Interviewer: The target is the citrate lyase acyl carrier protein from Clostridia: MISSKAGTEEKNDCIIEMEPLNKGEGIKIEIESPIRKQFGRHIRNTVMEVLKERGIEDVKVRVIDKKALEFTIRARMETAIERSGGEKSETSANTFVCAGK

The starting minibinder is: DEESAKEIKKLFKELAKLKKKLGSSSLFRDLERAIGGGPKSKRALRAMKIMQQMQEVLLKLAEKAEEEDDEEVDKQIEKFLNLQRQAMKRRQ

Structure prediction before any mutation:
């Protein structure tokens, strides 16, 4: 598993950054959102659910949210997971290699 | 206060109406693909617009709950989000 990134800073989108951790470190989730007080727990639960569905146990996930819908968060999580495994199915994956902005 | 309670009730009614417009959709996979940069069907674009409208209503409710320090409204928002999440999972 390698570090990965998906999504954008556009309105109603989010950026998901995934960084592998050492075995046994568990899941660490950091959330930056203008609606963190109201929706932070919902966002965290969504991220945790996707990680558990995919069997990922030792990862740091950073969410930079711009009021993303739940299914948007899920889609970006799935893309970041694909990219962390080295899959080549997404054309947009190469674009995000350059897009730390 | 009575004006805030009326607005909150109106917002929950609007949310229920929007959920009804969306809730029988079998478009979940198309929506995920559209968000990921894939092809966007007319049905997926309509569903995305409805969900964006629902999110705006939820944000208004959250702002009202914060202004009024109303924990009951916060609990109702959480309950709504959990029910919607479960409904979306069943369609997978």
């Amino acid at each position: 598993m390698i570090s990965s990134k998906a999504g954008t800073e556009e309105k109603n989108d989010c950026i998901i950054e995934m960084e592998p951790l050492n075995k046994g470190e568990g899941i660490k989730i950091e959330i930056e959102s203008p609606i963190r007080k109201q929706f932070g727990r919902h966002i965290r639960n969504t991220v945790m659910e996707v990680l558990k569905e995919r069997g990922i146990e030792d990862v740091k996930v950073r969410v930079i949210d711009k009021k993303a819908l739940e299914f948007t968060i899920r889609a970006r999580m799935e893309t970041a997971i694909e990219r962390s495994g080295g899959e080549k199915s997404e054309t947009s994956a190469n674009t995000f290699v350059c897009a730390g902005k | 206060d009575e004006e805030s309670a009326k607005e909150i009730k109106k917002l929950f009614k609007e949310l229920a109406k929007l959920k009804k417009k969306l809730g029988s959709s079998s478009l979940f996979r198309d929506l995920e693909r559209a968000i990921g940069g894939g092809p966007k069907s007319k049905r997926a674009l309509r569903a995305m617009k409805i969900m964006q409208q629902m999110q705006e209503v939820l944000l208004k409710l959250a702002e009202k709950a914060e202004e009024e320090d109303d924990e009951e409204v916060d609990k109702q928002i959480e309950k709504f989000l959990n029910l919607q999440r479960q409904a979306m999972k069943r369609r997978q």

Designer: Every structure and binding verdict here is computed, not measured.

Interviewer: Would G36E with Q52R be expected to raise or lower binding, relative to the starting template?

Designer: Lower it, the prediction says. Binder G36, in helix 2, has no stable contact, and Q52, in helix 3, only grazes target L69. The mutant cannot be placed reliably, so contacts don't explain the decline. The template stays.

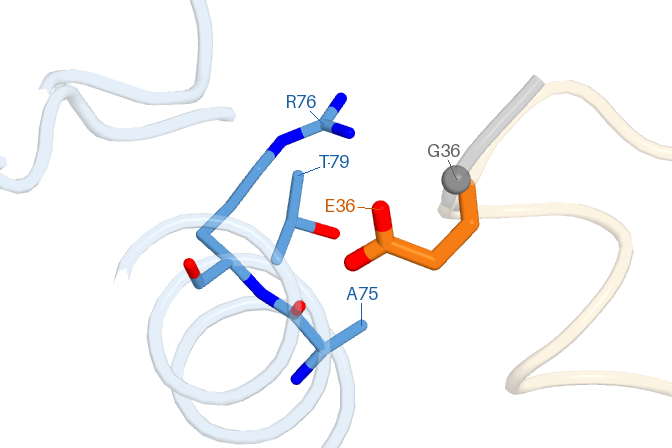
G36E overlaid on the earlier pose near target A75, R76 and T79, with the old side chain gray, the new orange and target residues blue. Here and below, any dashes link polar atoms that lie close in one sampled model; only those that persist from model to model count as bonds in the text.

Interviewer: Would a mutant with L81I and Q84E, both in helix 4, be preferred?

Designer: Yes, it is predicted to bind better and becomes the template. I81 keeps leucine's contact with target H42 but loses F39, while neither residue at 84 touches the target consistently. Binder Q55 gains a hydrogen bond to the target's A68 backbone, so a small adjustment in fit may help.

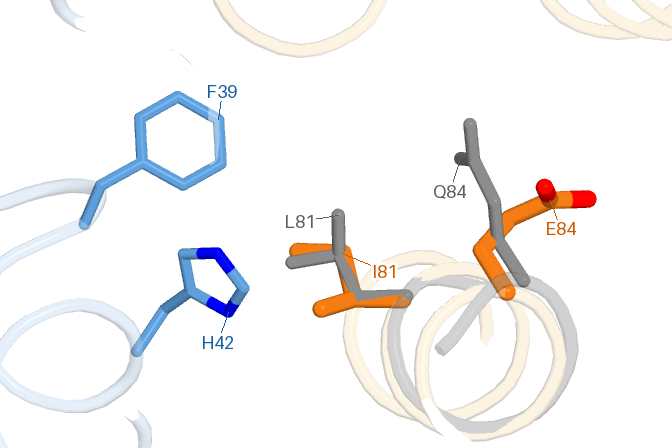
L81I and Q84E with target F39 and H42, the old binder overlaid on the new pose.

Interviewer: Does combining I35L and M48E damage the interface?

Designer: No, predicted binding benefits, and both are kept. In helix 2, L35 retains isoleucine's contact with target F71 but drops T72. In helix 3, M48 only brushes L69 and F71, whereas E48 rests against F71, perhaps through the nonpolar stem of its side chain. Neither mutation can take sole credit.

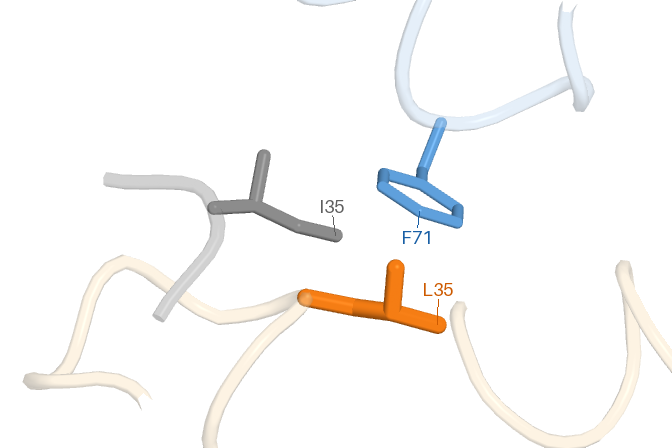
I35L beside target F71, the old binder overlaid on the new pose.

Interviewer: What would you anticipate from E48R with Q52D?

Designer: A large predicted decline, so neither is kept. In the template, E48 lies against target F71, and Q52 against N12 and L69. One mutation reverses a charge and the other puts a short acid beside a leucine. Either could hurt, but no dependable pose emerges to tell us.

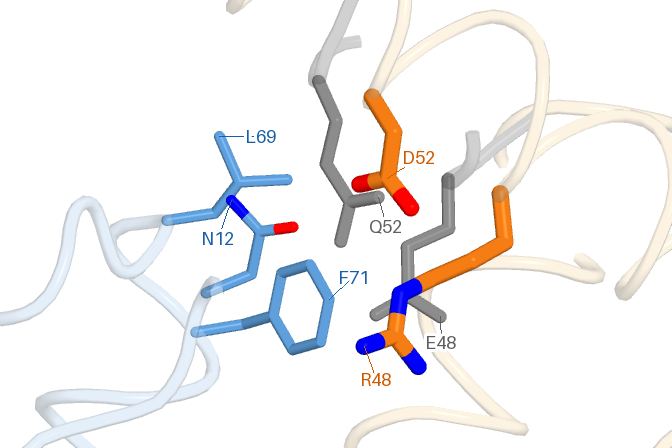
E48R and Q52D overlaid on the earlier pose near target N12, L69 and F71.

Interviewer: Is Q55E expected to strengthen or weaken binding?

Designer: It is predicted to weaken it greatly, and we keep Q55. This helix 3 glutamine sits against target F39, and the mutant has no trustworthy pose. Glutamate is nearly the same shape, so I suspect the cost lies in burying a charge or losing the amide's hydrogen bond donor.

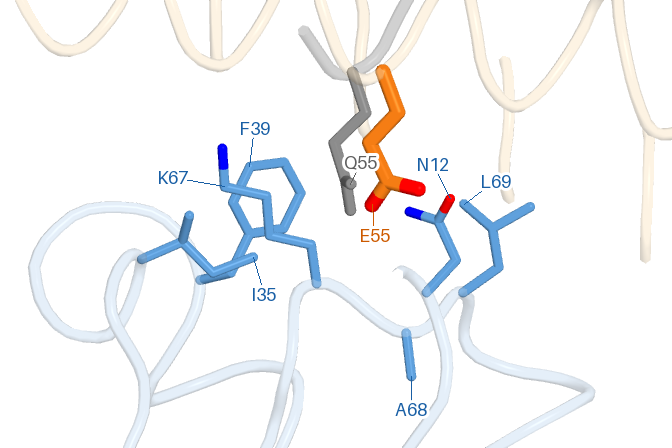
Q55E overlaid on the earlier pose among target N12, I35, F39, K67, A68 and L69.

Interviewer: Would E48D be favored over the template?

Designer: No, the template is predicted to bind far better. E48's contact with target F71 gives way to an uncertain pose. Aspartate keeps the charge but is one carbon shorter and less comfortable in a helix, so negative charge alone seems insufficient.

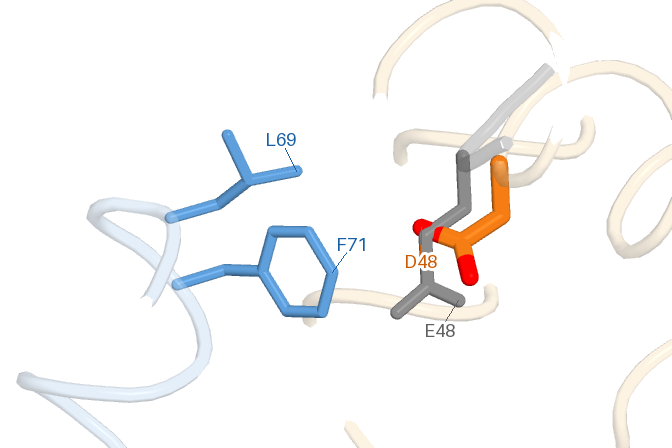
E48D overlaid on the earlier pose near target L69 and F71.

Interviewer: Does L59I, in helix 3, harm the interface?

Designer: No, it is expected to help binding, and it joins the template. Leucine touches target I35, Q38, F39 and K67, while isoleucine keeps only I35 and K67. Meanwhile, binder Q55 gains contact with L69, and E84 hydrogen bonds to H42. The different branching may let the helices settle better.

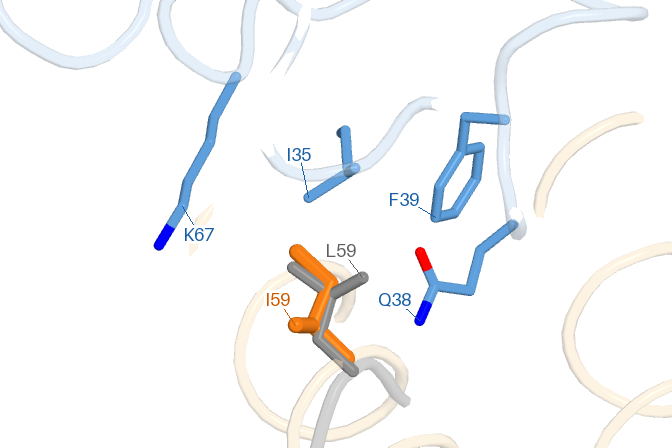
L59I with target I35, Q38, F39 and K67.

Interviewer: What would you expect from I77T, in helix 4?

Designer: A predicted improvement, which we carry forward. Isoleucine lies against target Q38 and F39. Threonine keeps the F39 contact and hydrogen bonds to Q38, as the backbone of binder L58 now does too. A methyl group and a hydroxyl plausibly suit this partly aromatic, partly polar spot.

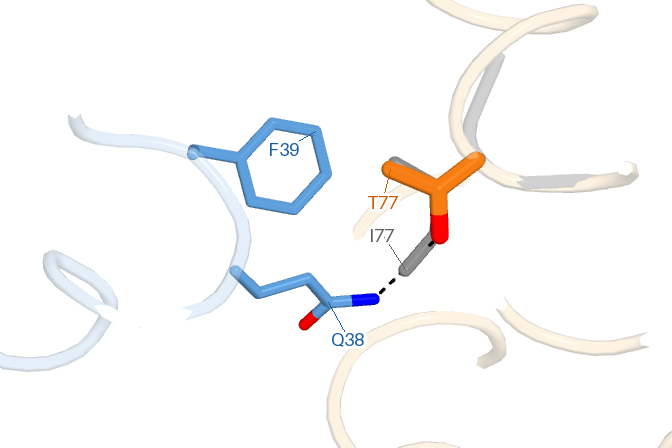
I77T beside target Q38 and F39.

Interviewer: Would Q55K with T77D be predicted to raise or lower binding?

Designer: The prediction is a large drop, so the template stands. K55 keeps target F39, adds L69 and hydrogen bonds to the A68 backbone. D77 still touches F39 but loses threonine's bond to Q38. Placing two charges beside an aromatic ring may outweigh the new contacts.

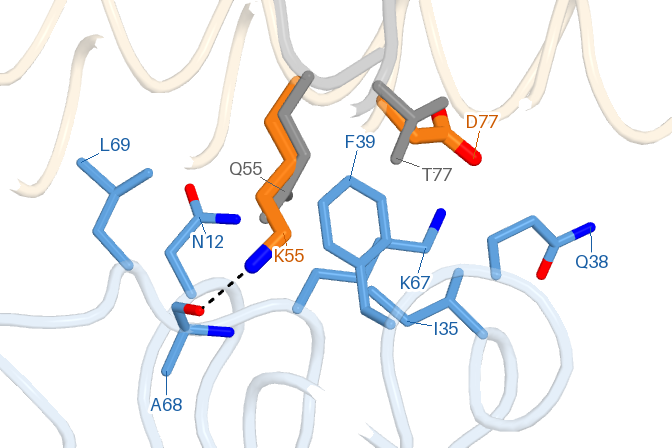
Q55K and T77D among target N12, I35, Q38, F39, K67, A68 and L69.

Interviewer: Would you prefer a mutant with E48Y and E84Q?

Designer: No, the template has better predicted binding and stays. The binder shifts, and Y48 finds no lasting contact where glutamate touches target F71. Q84 keeps the hydrogen bond to the target's E70 backbone but loses the one to H42. Removing a negative charge near E70 apparently doesn't compensate.

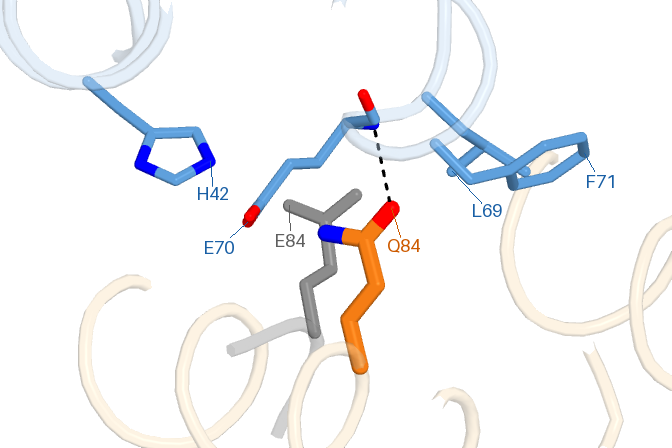
E84Q with target H42, L69, E70 and F71.

Interviewer: Do L58N and E84R together damage the interface?

Designer: Yes, predicted binding suffers badly, and both are dropped. In the template, L58 in helix 3 bonds through its backbone to target Q38, and E84 bonds to H42 and E70. Asparagine may weaken the helix and arginine may not fit, but without a reliable pose these are guesses.

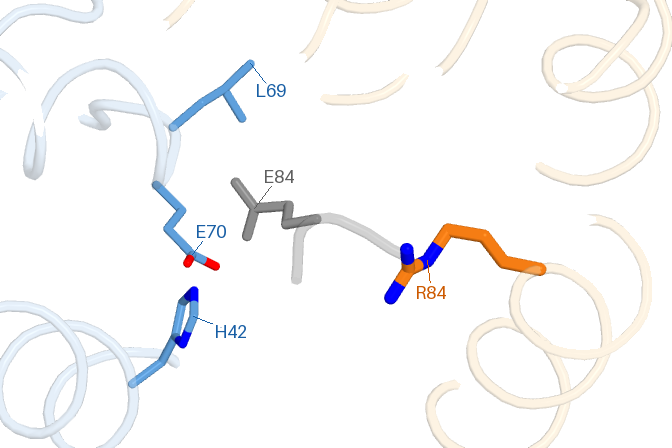
E84R overlaid on the earlier pose near target H42, L69 and E70.

Interviewer: What do you anticipate from E56K with E84K?

Designer: A steep predicted decline, leaving the template unchanged. In helix 3, E56 forms a salt bridge with target K67, whereas K56 lies against L69 instead. K84 pairs with E49 and E70 but loses H42 and approaches the positive R74. The binder shifts, pulling L35 and E48 off target F71, which may cost more than the new salt bridges offer.

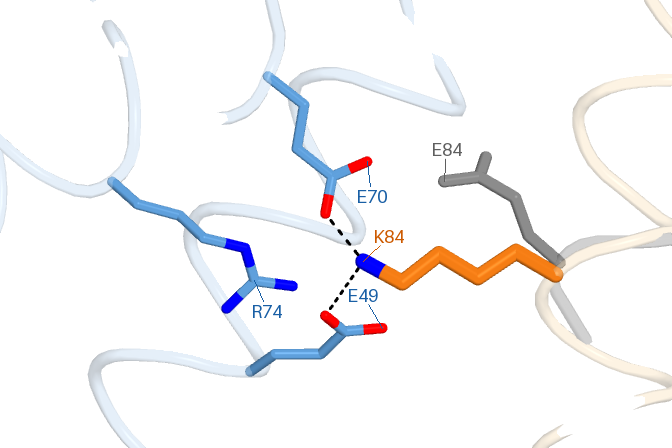
E84K with target E49, E70 and R74, the old binder overlaid on the new pose.

Interviewer: Would I81V be expected to raise or lower binding?

Designer: Neither; predicted binding barely changes, and we keep I81. By now isoleucine touches both target F39 and H42, and valine does the same. The site seems to tolerate a slightly smaller branched side chain.

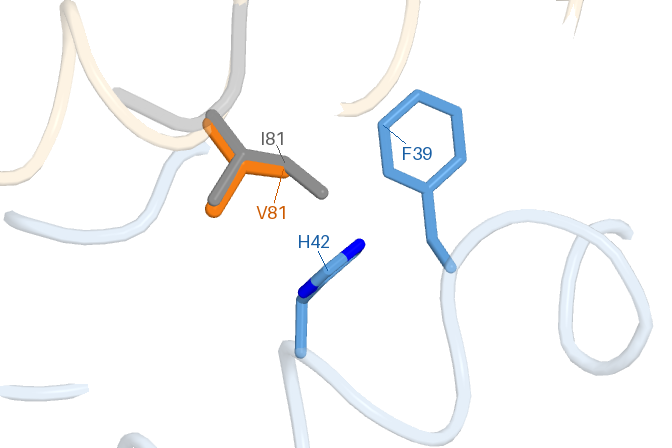
I81V beside target F39 and H42.

Interviewer: Would D1S, K40I and Q52L together be preferred over the template?

Designer: Yes, this mutant is predicted to bind far better and becomes the template. Position 1 makes no stable contact either way. In the loop after helix 2, K40 only skims target F71, but I40 meets F96, as do binder L31, A34 and L35. L52 keeps glutamine's contacts with N12 and L69 while offering a nonpolar surface. Hydrophobic burial probably helps, though the mutations' shares can't be separated.

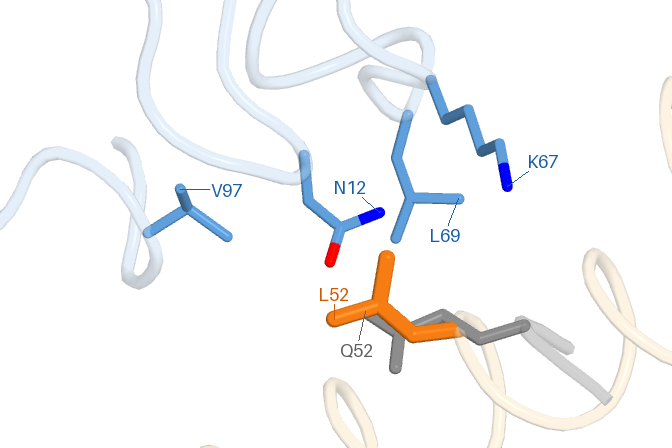
Q52L with target N12, K67, L69 and V97.

Interviewer: Does A34R, in helix 2, hurt the interface?

Designer: Yes, modelled binding suffers, so alanine stays. A34 sits against target F96, while arginine merely brushes F71. Binder L31, I40 and A44 lose F96 too, suggesting that a long, charged side chain disrupts the whole cluster.

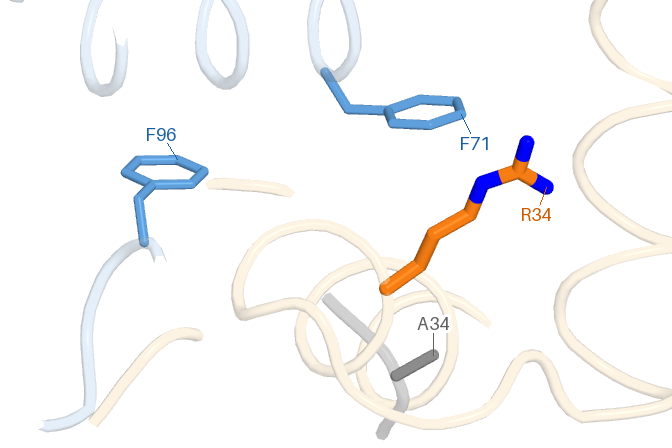
A34R near target F71 and F96.

Interviewer: What would you expect from E48A with E56Q?

Designer: A large predicted decline, so neither is kept. E48 touches target F71 and F96, and E56 pairs with K67. Alanine has little reach and glutamine cannot form a salt bridge. Either loss could matter, but the pose is too uncertain to say.

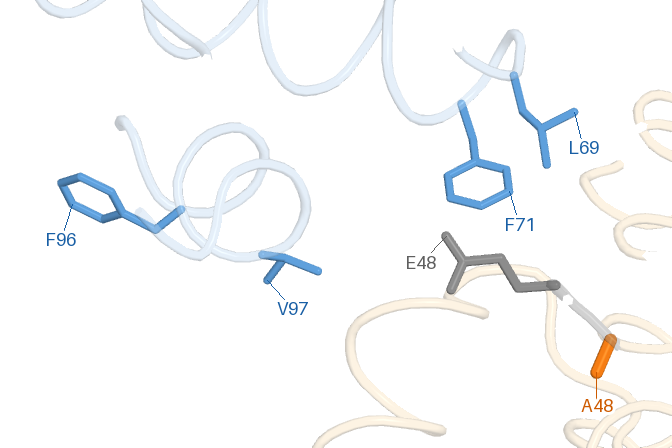
E48A overlaid on the earlier pose near target L69, F71, F96 and V97.

Interviewer: Which design is best overall?

Designer: The one with D1S, I35L, K40I, M48E, Q52L, L59I, I77T, L81I and Q84E. It has a confidently modelled interface and far better predicted binding than the start: SEESAKEIKKLFKELAKLKKKLGSSSLFRDLERALGGGPISKRALRAEKIMLQMQEVLIKLAEKAEEEDDEEVDKQTEKFINLERQAMKRRQ

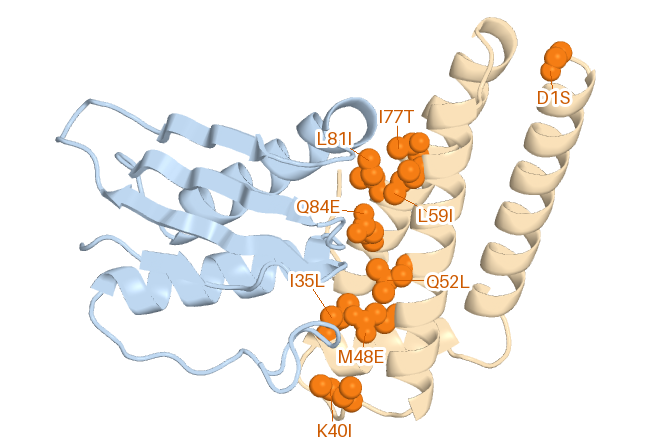
The final complex, with the target pale blue, the binder pale orange and side chains that differ from the start as orange spheres.

Interviewer: What does this target want from a binder?

Designer: The predictions favor nonpolar cover for target F71 and F96, supplied by binder L31, L35, I40 and a small A34, with E48 reaching both rings. They favor leucine at 52 against target L69, isoleucine at 59 against I35 and K67, and isoleucine or valine at 81 against F39 and H42. Beside target F39, they prefer neutral polar residues, namely Q55 and T77, the latter bonding to Q38.

The best design also pairs binder E56 with target K67, E84 with H42, and R85 with E49 and E70, though these contributions aren't isolated. The clearest things to avoid are aspartate at 48, glutamate at 55 and arginine at 34. Positive charges at 55, 56 and 84 also look unfavorable, but they appear only alongside other mutations.